# Mutations in a helical minibinder against shikimate kinase

A lysine in the phosphate-binding loop marked the site addressed by this 68-residue minibinder. The target was shikimate kinase from Lachnospiraceae. All structures and binding effects were computed rather than measured, and may be mistaken.

Target sequence: MSKGCITLIGMPASGKSTVGVVLAKKTGRRFLDGDLIIQEQTGKLLKELIAEHGDDGFRALENEIHAGLQAEYAVIAPGGSVVYGEDAMAHLRALGTVIYLKLPYPAIRRRLGNLEARGVSIKKGQSLKQLYDERVKLYEKYADITIDETGLGTRKVVEAIVEALGEGGGRNGQDRLEARKHALSGSGSHGKLQGQRRKSEHHHRGMGRNRVL

Starting binder: SMDEELARLLEAFSAAIDAGDKAEALRVFRQMQALMDLTVNEASAIIREHDSSPGGQDFDWDVRKAAQ

Backbone model:
């Protein structure tokens, strides 16, 4: 049970929360939204925290809260910037499997297109594209499994996650995953699962958030 | 099936949010909540993900207040 959590990481609009809630219900896990945890612990909205403390202060707070998160058998959906927090990511990986919900940049840009329609798009692609390229490296660095969401709705993404973890609709699937996990812990290897695993190294890039108490 | 009903409700919810139709969004959301037995926090997470505009946090607050 020490690794019974599932953490979903990915860009804004990648569906972490919707996929996460459906996955939690399907697997009998509770669901934890990192942004809501921050708001509940501080009593403030994220936009208020960012305005009050800056991006660096928010990142420090996000890192601290996730690094101290106590959870068992949960699906955890942190905000997209959590991957800048080394302590947070180390703790989340200790809690369980980290899954990157991957969409190509054009899909992310399209899902965020409402901001473009409101005139935010003037330097669009330059700043958003740079953010995407930077964060993809971090997501791939920390992910144990990568799920390509291209062309998939929420249901199919959840099914892909369940299959990659061996928690499918049959007891046989779960039993095989548990046996495989025990064997792998003896040999200590990644990349043996059929899921979308990755082996990537990465740069740490800041979003400029600060913690304030 | 339940999976197909959920997919339909998620599409309808997203459409209502995009249209700024909070009443319809809440109506669809209550069907999703019943189908999945959502907690307030789960509901909030889905809503906030589908609505990144400034009004989305207001709608999230409306849902949280209604759950009292």
């Amino acid at each position: 049970m020490s690794k019974g959590c599932i953490t979903l990481i990915g860009m804004p609009a990648s569906g972490k929360s919707t996929v996460g809630v459906v996955l939690a219900k399907k697997t009998g896990r509770r669901f934890l939204d990192g942004d809501l945890i921050i708001q509940e612990q501080t009593g403030k909205l994220l936009k208020e925290l960012i305005a009050e403390h800056g991006d660096d202060g928010f990142r420090a707070l996000e890192n601290e809260i996730h690094a101290g998160l106590q959870a068992e058998y949960a699906v955890i959906a942190p905000g997209g910037s959590v991957v800048y927090g080394e302590d947070a990511m180390a703790h989340l990986r200790a809690l369980g499997t980290v899954i990157y919900l991957k969409l190509p940049y054009p899909a992310i840009r399209r899902r965020l297109g409402n901001l473009e329609a409101r005139g935010v798009s003037i330097k669009k692609g330059q700043s958003l594209k740079q953010l995407y390229d930077e964060r993809v490296k971090l997501y791939e660095k920390y992910a144990d499994i990568t799920i390509d969401e291209t062309g998939l709705g929420t249901r199919k993404v959840v099914e892909a996650i369940v299959e990659a973890l061996g928690e499918g609709g049959g007891r046989n699937g779960q039993d095989r995953l548990e046996a495989r996990k025990h064997a792998l812990s003896g040999s200590g290897s990644h990349g043996k699962l059929q899921g979308q695993r990755r082996k990537s190294e990465h740069h740490h890039r800041g979003m400029g958030r600060n913690r304030v108490l | 099936s339940m999976d197909e009903e959920l997919a339909r409700l998620l599409e309808a919810f997203s459409a209502a949010i995009d249209a700024g139709d909070k009443a319809e969004a809440l109506r669809v959301f209550r069907q999703m909540q019943a189908l999945m037995d959502l907690t307030v926090n789960e509901a909030s997470a889905i809503i906030r993900e589908h609505d990144s505009s400034p009004g989305g946090q207001d709608f999230d607050w409306d849902v949280r207040k209604a759950a009292q």

Binder helix 3 lay against the target's phosphate-binding site, G15 to T18, including that lysine, K16. Helix 1 reached target V22, T154 and R155. Each candidate was made from the running best and compared with it, and mutations always refer to the binder.

## E42W/E49N

E42 touched target V21 and F31 and paired with K25, while E49 hydrogen-bonded to the target backbone at K16, S17 and T18. With E42W/E49N, predicted affinity diminished sharply. No reliable pose emerged. Losing either carboxylate could have been responsible, and both mutations were discarded.

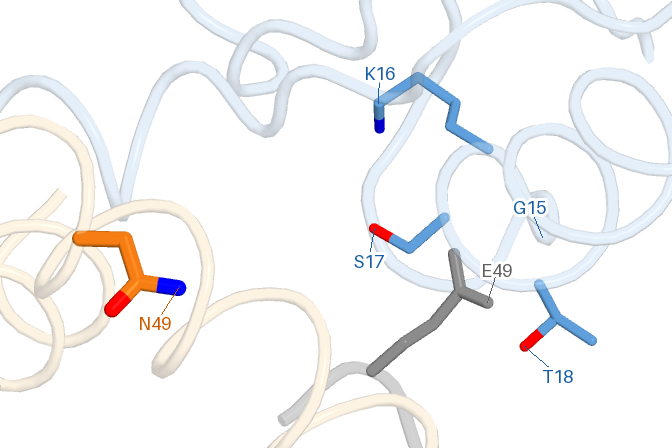
E49N overlaid on the earlier pose, with the old side chain gray, the new one orange, and target G15, K16, S17 and T18 blue. Throughout, dashed lines are the polar contacts of just the one model drawn; some don't hold up in repeat predictions, and the text doesn't count them.

## L6N

L6, in helix 1, rested against target V22. Relative to the running best, L6N made a poorer predicted binder. The pose shifted and N6 held no stable contact, suggesting that a small polar amide could not replace leucine's hydrophobic packing.

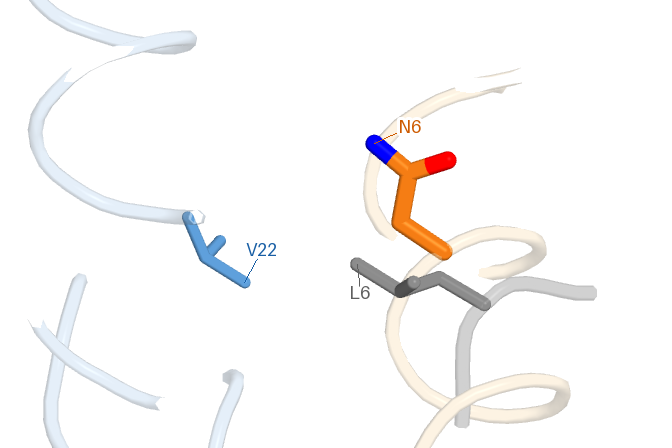
L6N with target V22.

## I46Q/Q57W

I46, in helix 3, touched target V21, whereas Q57, in helix 4, had no consistent partner. Once I46Q/Q57W was introduced, the modeled interaction weakened greatly. The binder could not be placed reliably. A polar group facing valine was a plausible cause, although this candidate did not separate the mutations.

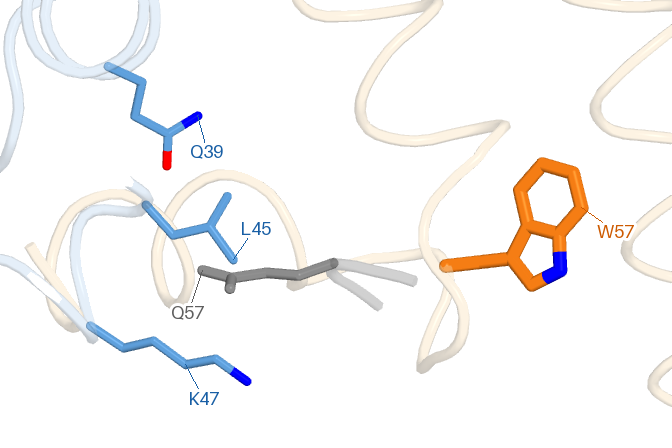
Q57W overlaid on the earlier pose, with target Q39, L45 and K47.

## E42I

E42, in helix 3, combined packing against target V21 and F31 with a salt bridge to K25. Modeling suggested that, upon E42I, the binder lost much of its affinity. No dependable pose remained. Isoleucine offers hydrophobic surface but cannot pair with lysine, so the charge probably mattered.

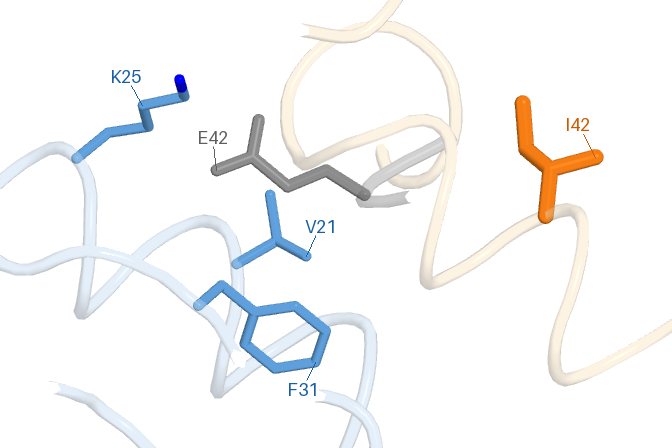
E42I overlaid on the earlier pose, with target V21, K25 and F31.

## R48L/Q57W

R48, in helix 3, formed a salt bridge with target D33, and Q57 lacked a lasting contact. The R48L/Q57W variant's predicted engagement intensified, and it replaced the starting design as the running best.

In a shifted pose, L48 met target D35, and W57 lay against target L36, Q39 and L45. Binder M2 and D3 gained contacts with target T154, while binder N41 left target L36 and E49 lost its hydrogen bonds to target T18. Added nonpolar packing may have outweighed these losses, but this comparison credited neither mutation individually.

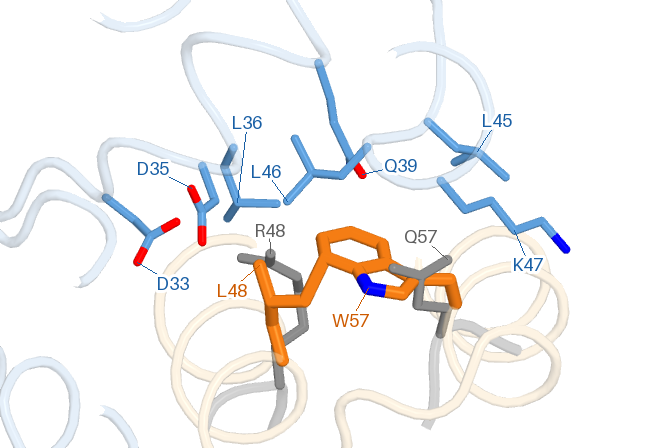
R48L/Q57W with target D33, D35, L36, Q39, L45, L46 and K47.

## S44N

S44, in helix 3, only grazed target L36. With S44N, computed affinity fell below that of the running best. N44 still grazed L36, but the binder moved: its L10 gained target V22 and T154, while its M2 and D3 lost T154. That exchange may have been unfavorable, and serine was kept.

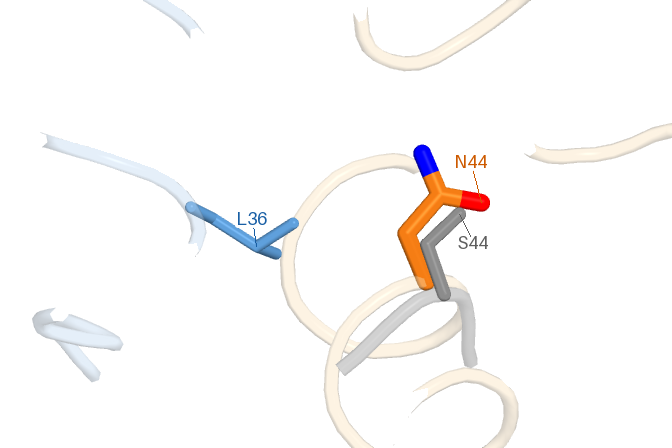
S44N with target L36.

## D37G/A67S

D37, in a loop, made a backbone hydrogen bond to target K25, and A67, in helix 4, had no regular contact. D37G/A67S made a far poorer predicted binder. The pose shifted, yet G37 kept the bond and S67 remained unengaged. These contacts did not explain the loss, though a looser loop or less stable helix might have contributed.

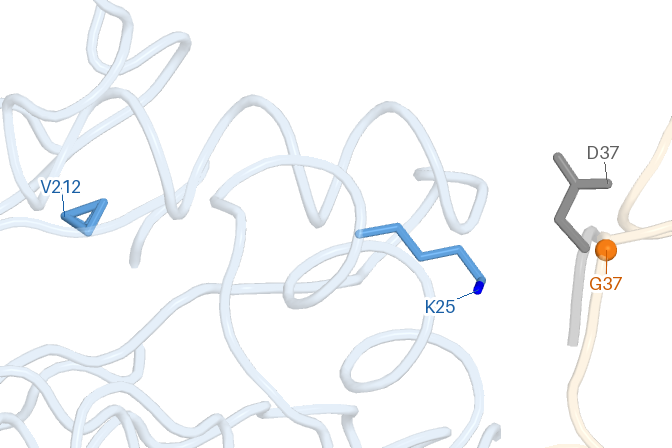
D37G with target K25 and V212.

## D3N/D37I

D3, in helix 1, hydrogen-bonded to the backbone and side chain of target T154, and the D37 backbone bonded to target K25. Once D3N/D37I was introduced, the computed interaction weakened severely. No trustworthy pose was found. Asparagine may have been a weaker acceptor, or the loop may have needed aspartate to hold its shape.

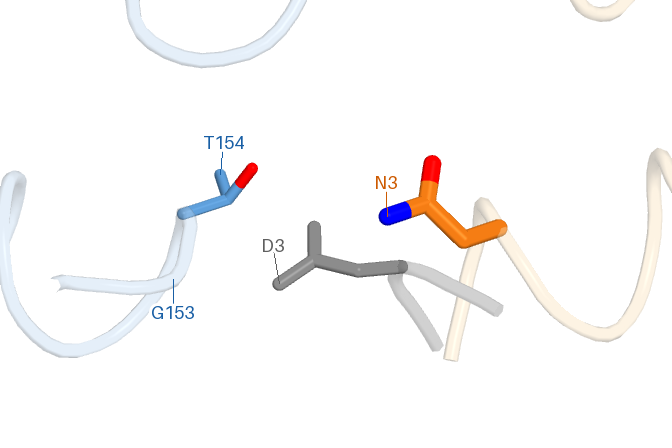
D3N overlaid on the earlier pose, with target G153 and T154.

## Q33Y

Q33, in helix 2, made no sustained contact with the target. Modeling suggested that the binder lost affinity upon Q33Y. Y33 found no partner either, but the binder adopted a different pose, for reasons the contacts did not reveal.

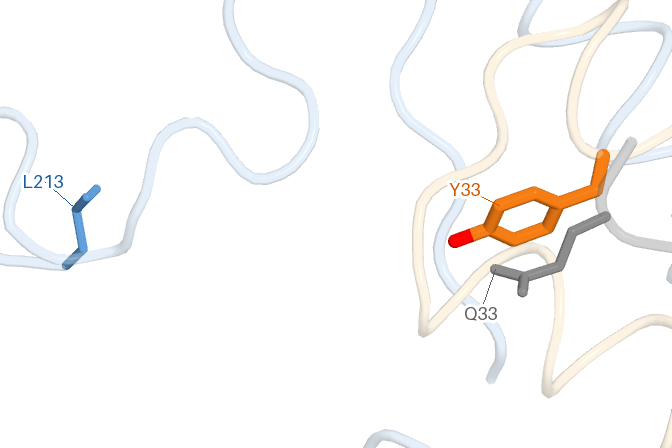
Q33Y with target L213.

## P54D

P54, at the start of helix 4, made a backbone hydrogen bond to target K47. The P54D variant's predicted engagement remained about steady. D54 packed against K47 instead, and a shift brought binder M2 to target R155 and binder S44 to target L36. Gains and losses apparently balanced, and the mutation was not carried forward.

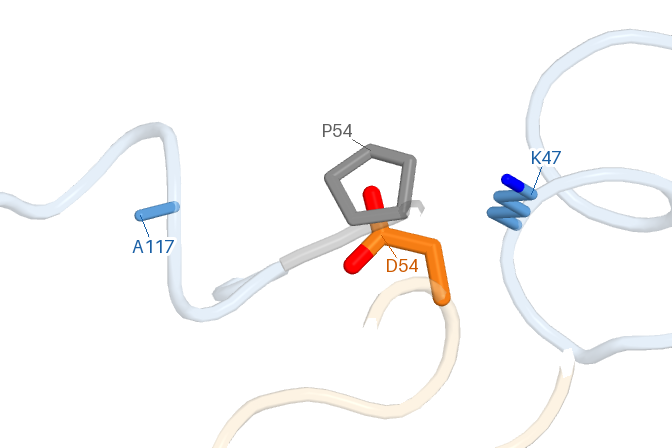
P54D with target K47 and A117.

## I46Q

In the running best, I46 sat against target S17 and T18. With I46Q alone, predicted affinity dropped steeply. The complex had no well-defined arrangement. The position seemed to need compact hydrophobic packing, which could also account for the earlier I46Q/Q57W result.

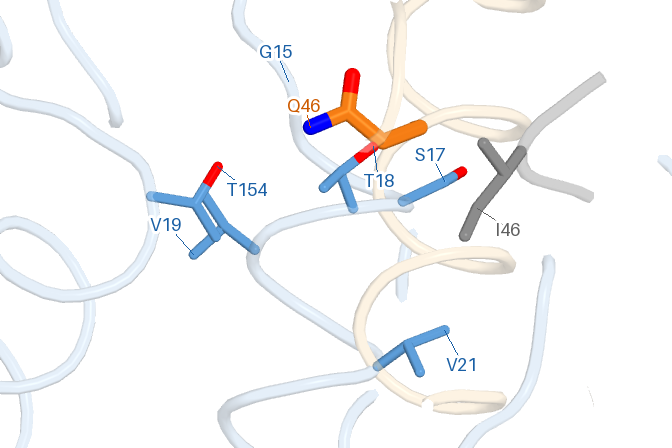
I46Q overlaid on the earlier pose, with target residues including S17, T18 and V21.

## D37E/I46Y

D37 bonded through its backbone to target K25, and I46 contacted target S17 and T18. Relative to the running best, D37E/I46Y made a much poorer binder in the model. No credible pose resulted. Tyrosine may have been too bulky for isoleucine's place, although a contribution from D37E could not be excluded.

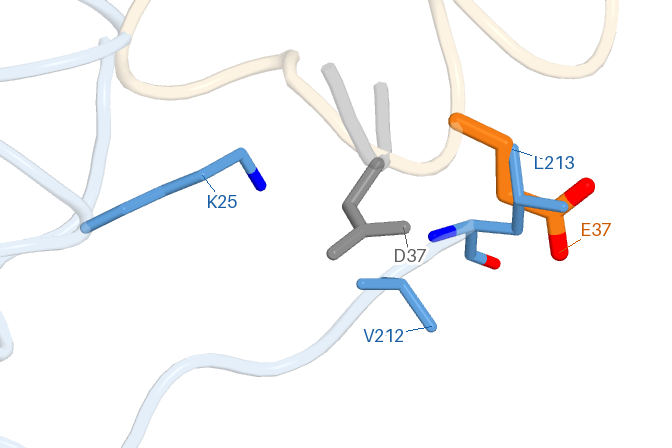
D37E overlaid on the earlier pose, with target K25, V212 and L213.

## W57Q

W57 lay against target L36, Q39 and L45. Once W57Q restored the original residue, the predicted interaction strengthened, giving a new running best.

The pose shifted, and Q57 touched target K47 and hydrogen-bonded to its backbone. Binder W61 reached target G43 and binder R64 reached target L36, while L48 left target D35. The slimmer amide perhaps let helix 4 settle more favorably. Only R48L now differed from the start, so it sufficed for a predicted gain.

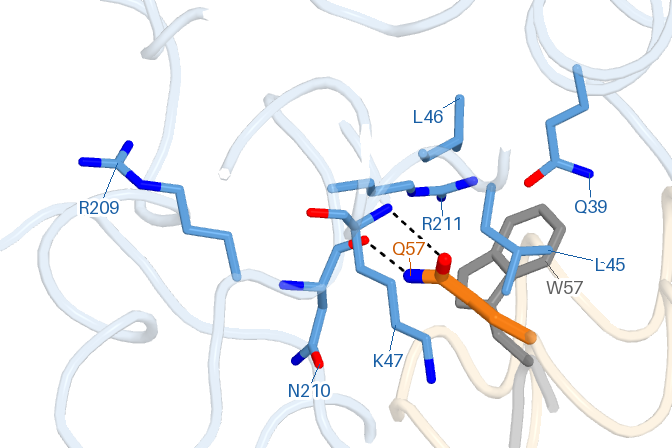
W57Q with target residues including Q39, L45, L46 and K47.

## M2E

M2, in helix 1, leaned on target T154. Modeling suggested that, upon M2E, the binder lost a great deal of affinity. E2 had no stable partner and the pose was different. Methionine may have supplied a nonpolar anchor that a charged side chain could not.

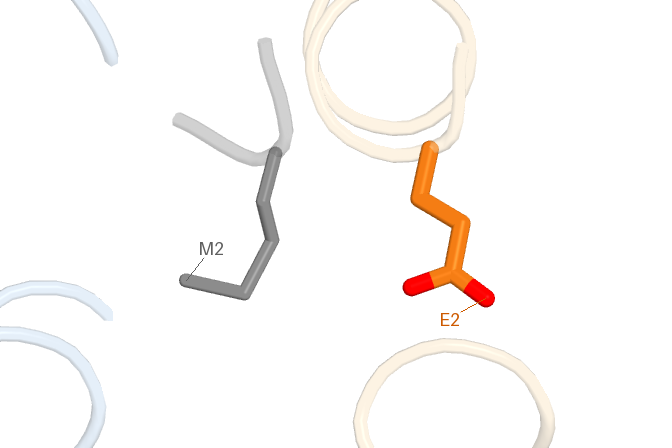
M2E, with the earlier binder overlaid on the new pose.

## E42Y

E42 still touched target V21 and paired with K25. The E42Y variant's predicted engagement faded drastically. As with isoleucine and the tryptophan-containing candidate, no reliable pose emerged. All three lacked the carboxylate, supporting a role for the salt bridge.

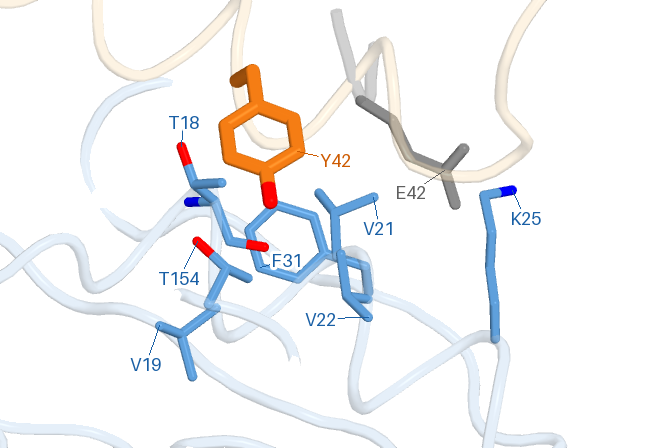
E42Y overlaid on the earlier pose, with target residues including V21, K25 and F31.

## D60L

D60, in helix 4, had no persistent target contact. With D60L, predicted affinity improved over the running best, and the mutation was kept. L60 also lacked a partner, but binder E49 gained packing against target K16, and binder Q57 bonded to the backbone of target L46. The effect was probably indirect, perhaps because leucine favors a helix more than aspartate does.

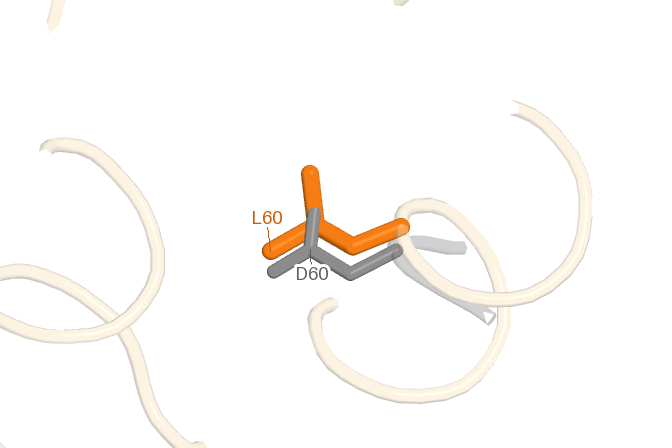
Close-up of D60L.

## R48L/D60L and the target's preferences

The best design overall carried R48L/D60L. It was predicted to bind far better than the start, with a confidently modeled interface.

Final binder: SMDEELARLLEAFSAAIDAGDKAEALRVFRQMQALMDLTVNEASAIILEHDSSPGGQDFLWDVRKAAQ

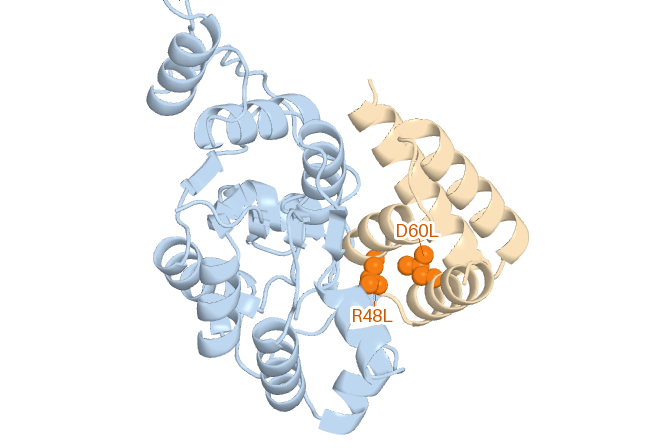
The final complex, with the target pale blue, the binder pale orange, and the changed side chains, L48 and L60, as orange spheres.

The predictions favored an interface centered on binder helix 3. Its E49 sat against target G15, K16 and S17 much as a phosphate might, although it was never mutated alone. Position 42 favored glutamate opposite target K25, and position 46 a compact hydrophobe against target S17, T18 and V21. At position 48, leucine, finally resting on target L46, was preferred to a salt-bridging arginine.

In helix 1, the models favored nonpolar M2 and L6, with D3 hydrogen-bonding to target T154. In helix 4, they favored glutamine at 57, bonding to the target backbone at L46 and K47, and leucine at the noncontacting position 60. Further salt bridges, untested by mutation, joined binder D18 and D51 to target R118, binder D58 to target K47, and binder R64 to target E40.

The predictions argued against uncharged, bulky residues at binder position 42, polar replacements at 2, 6 and 46, and tryptophan at 57. S44N, Q33Y and every paired mutation involving D37 also fared worse, so a side chain with little direct contact was not necessarily free to change.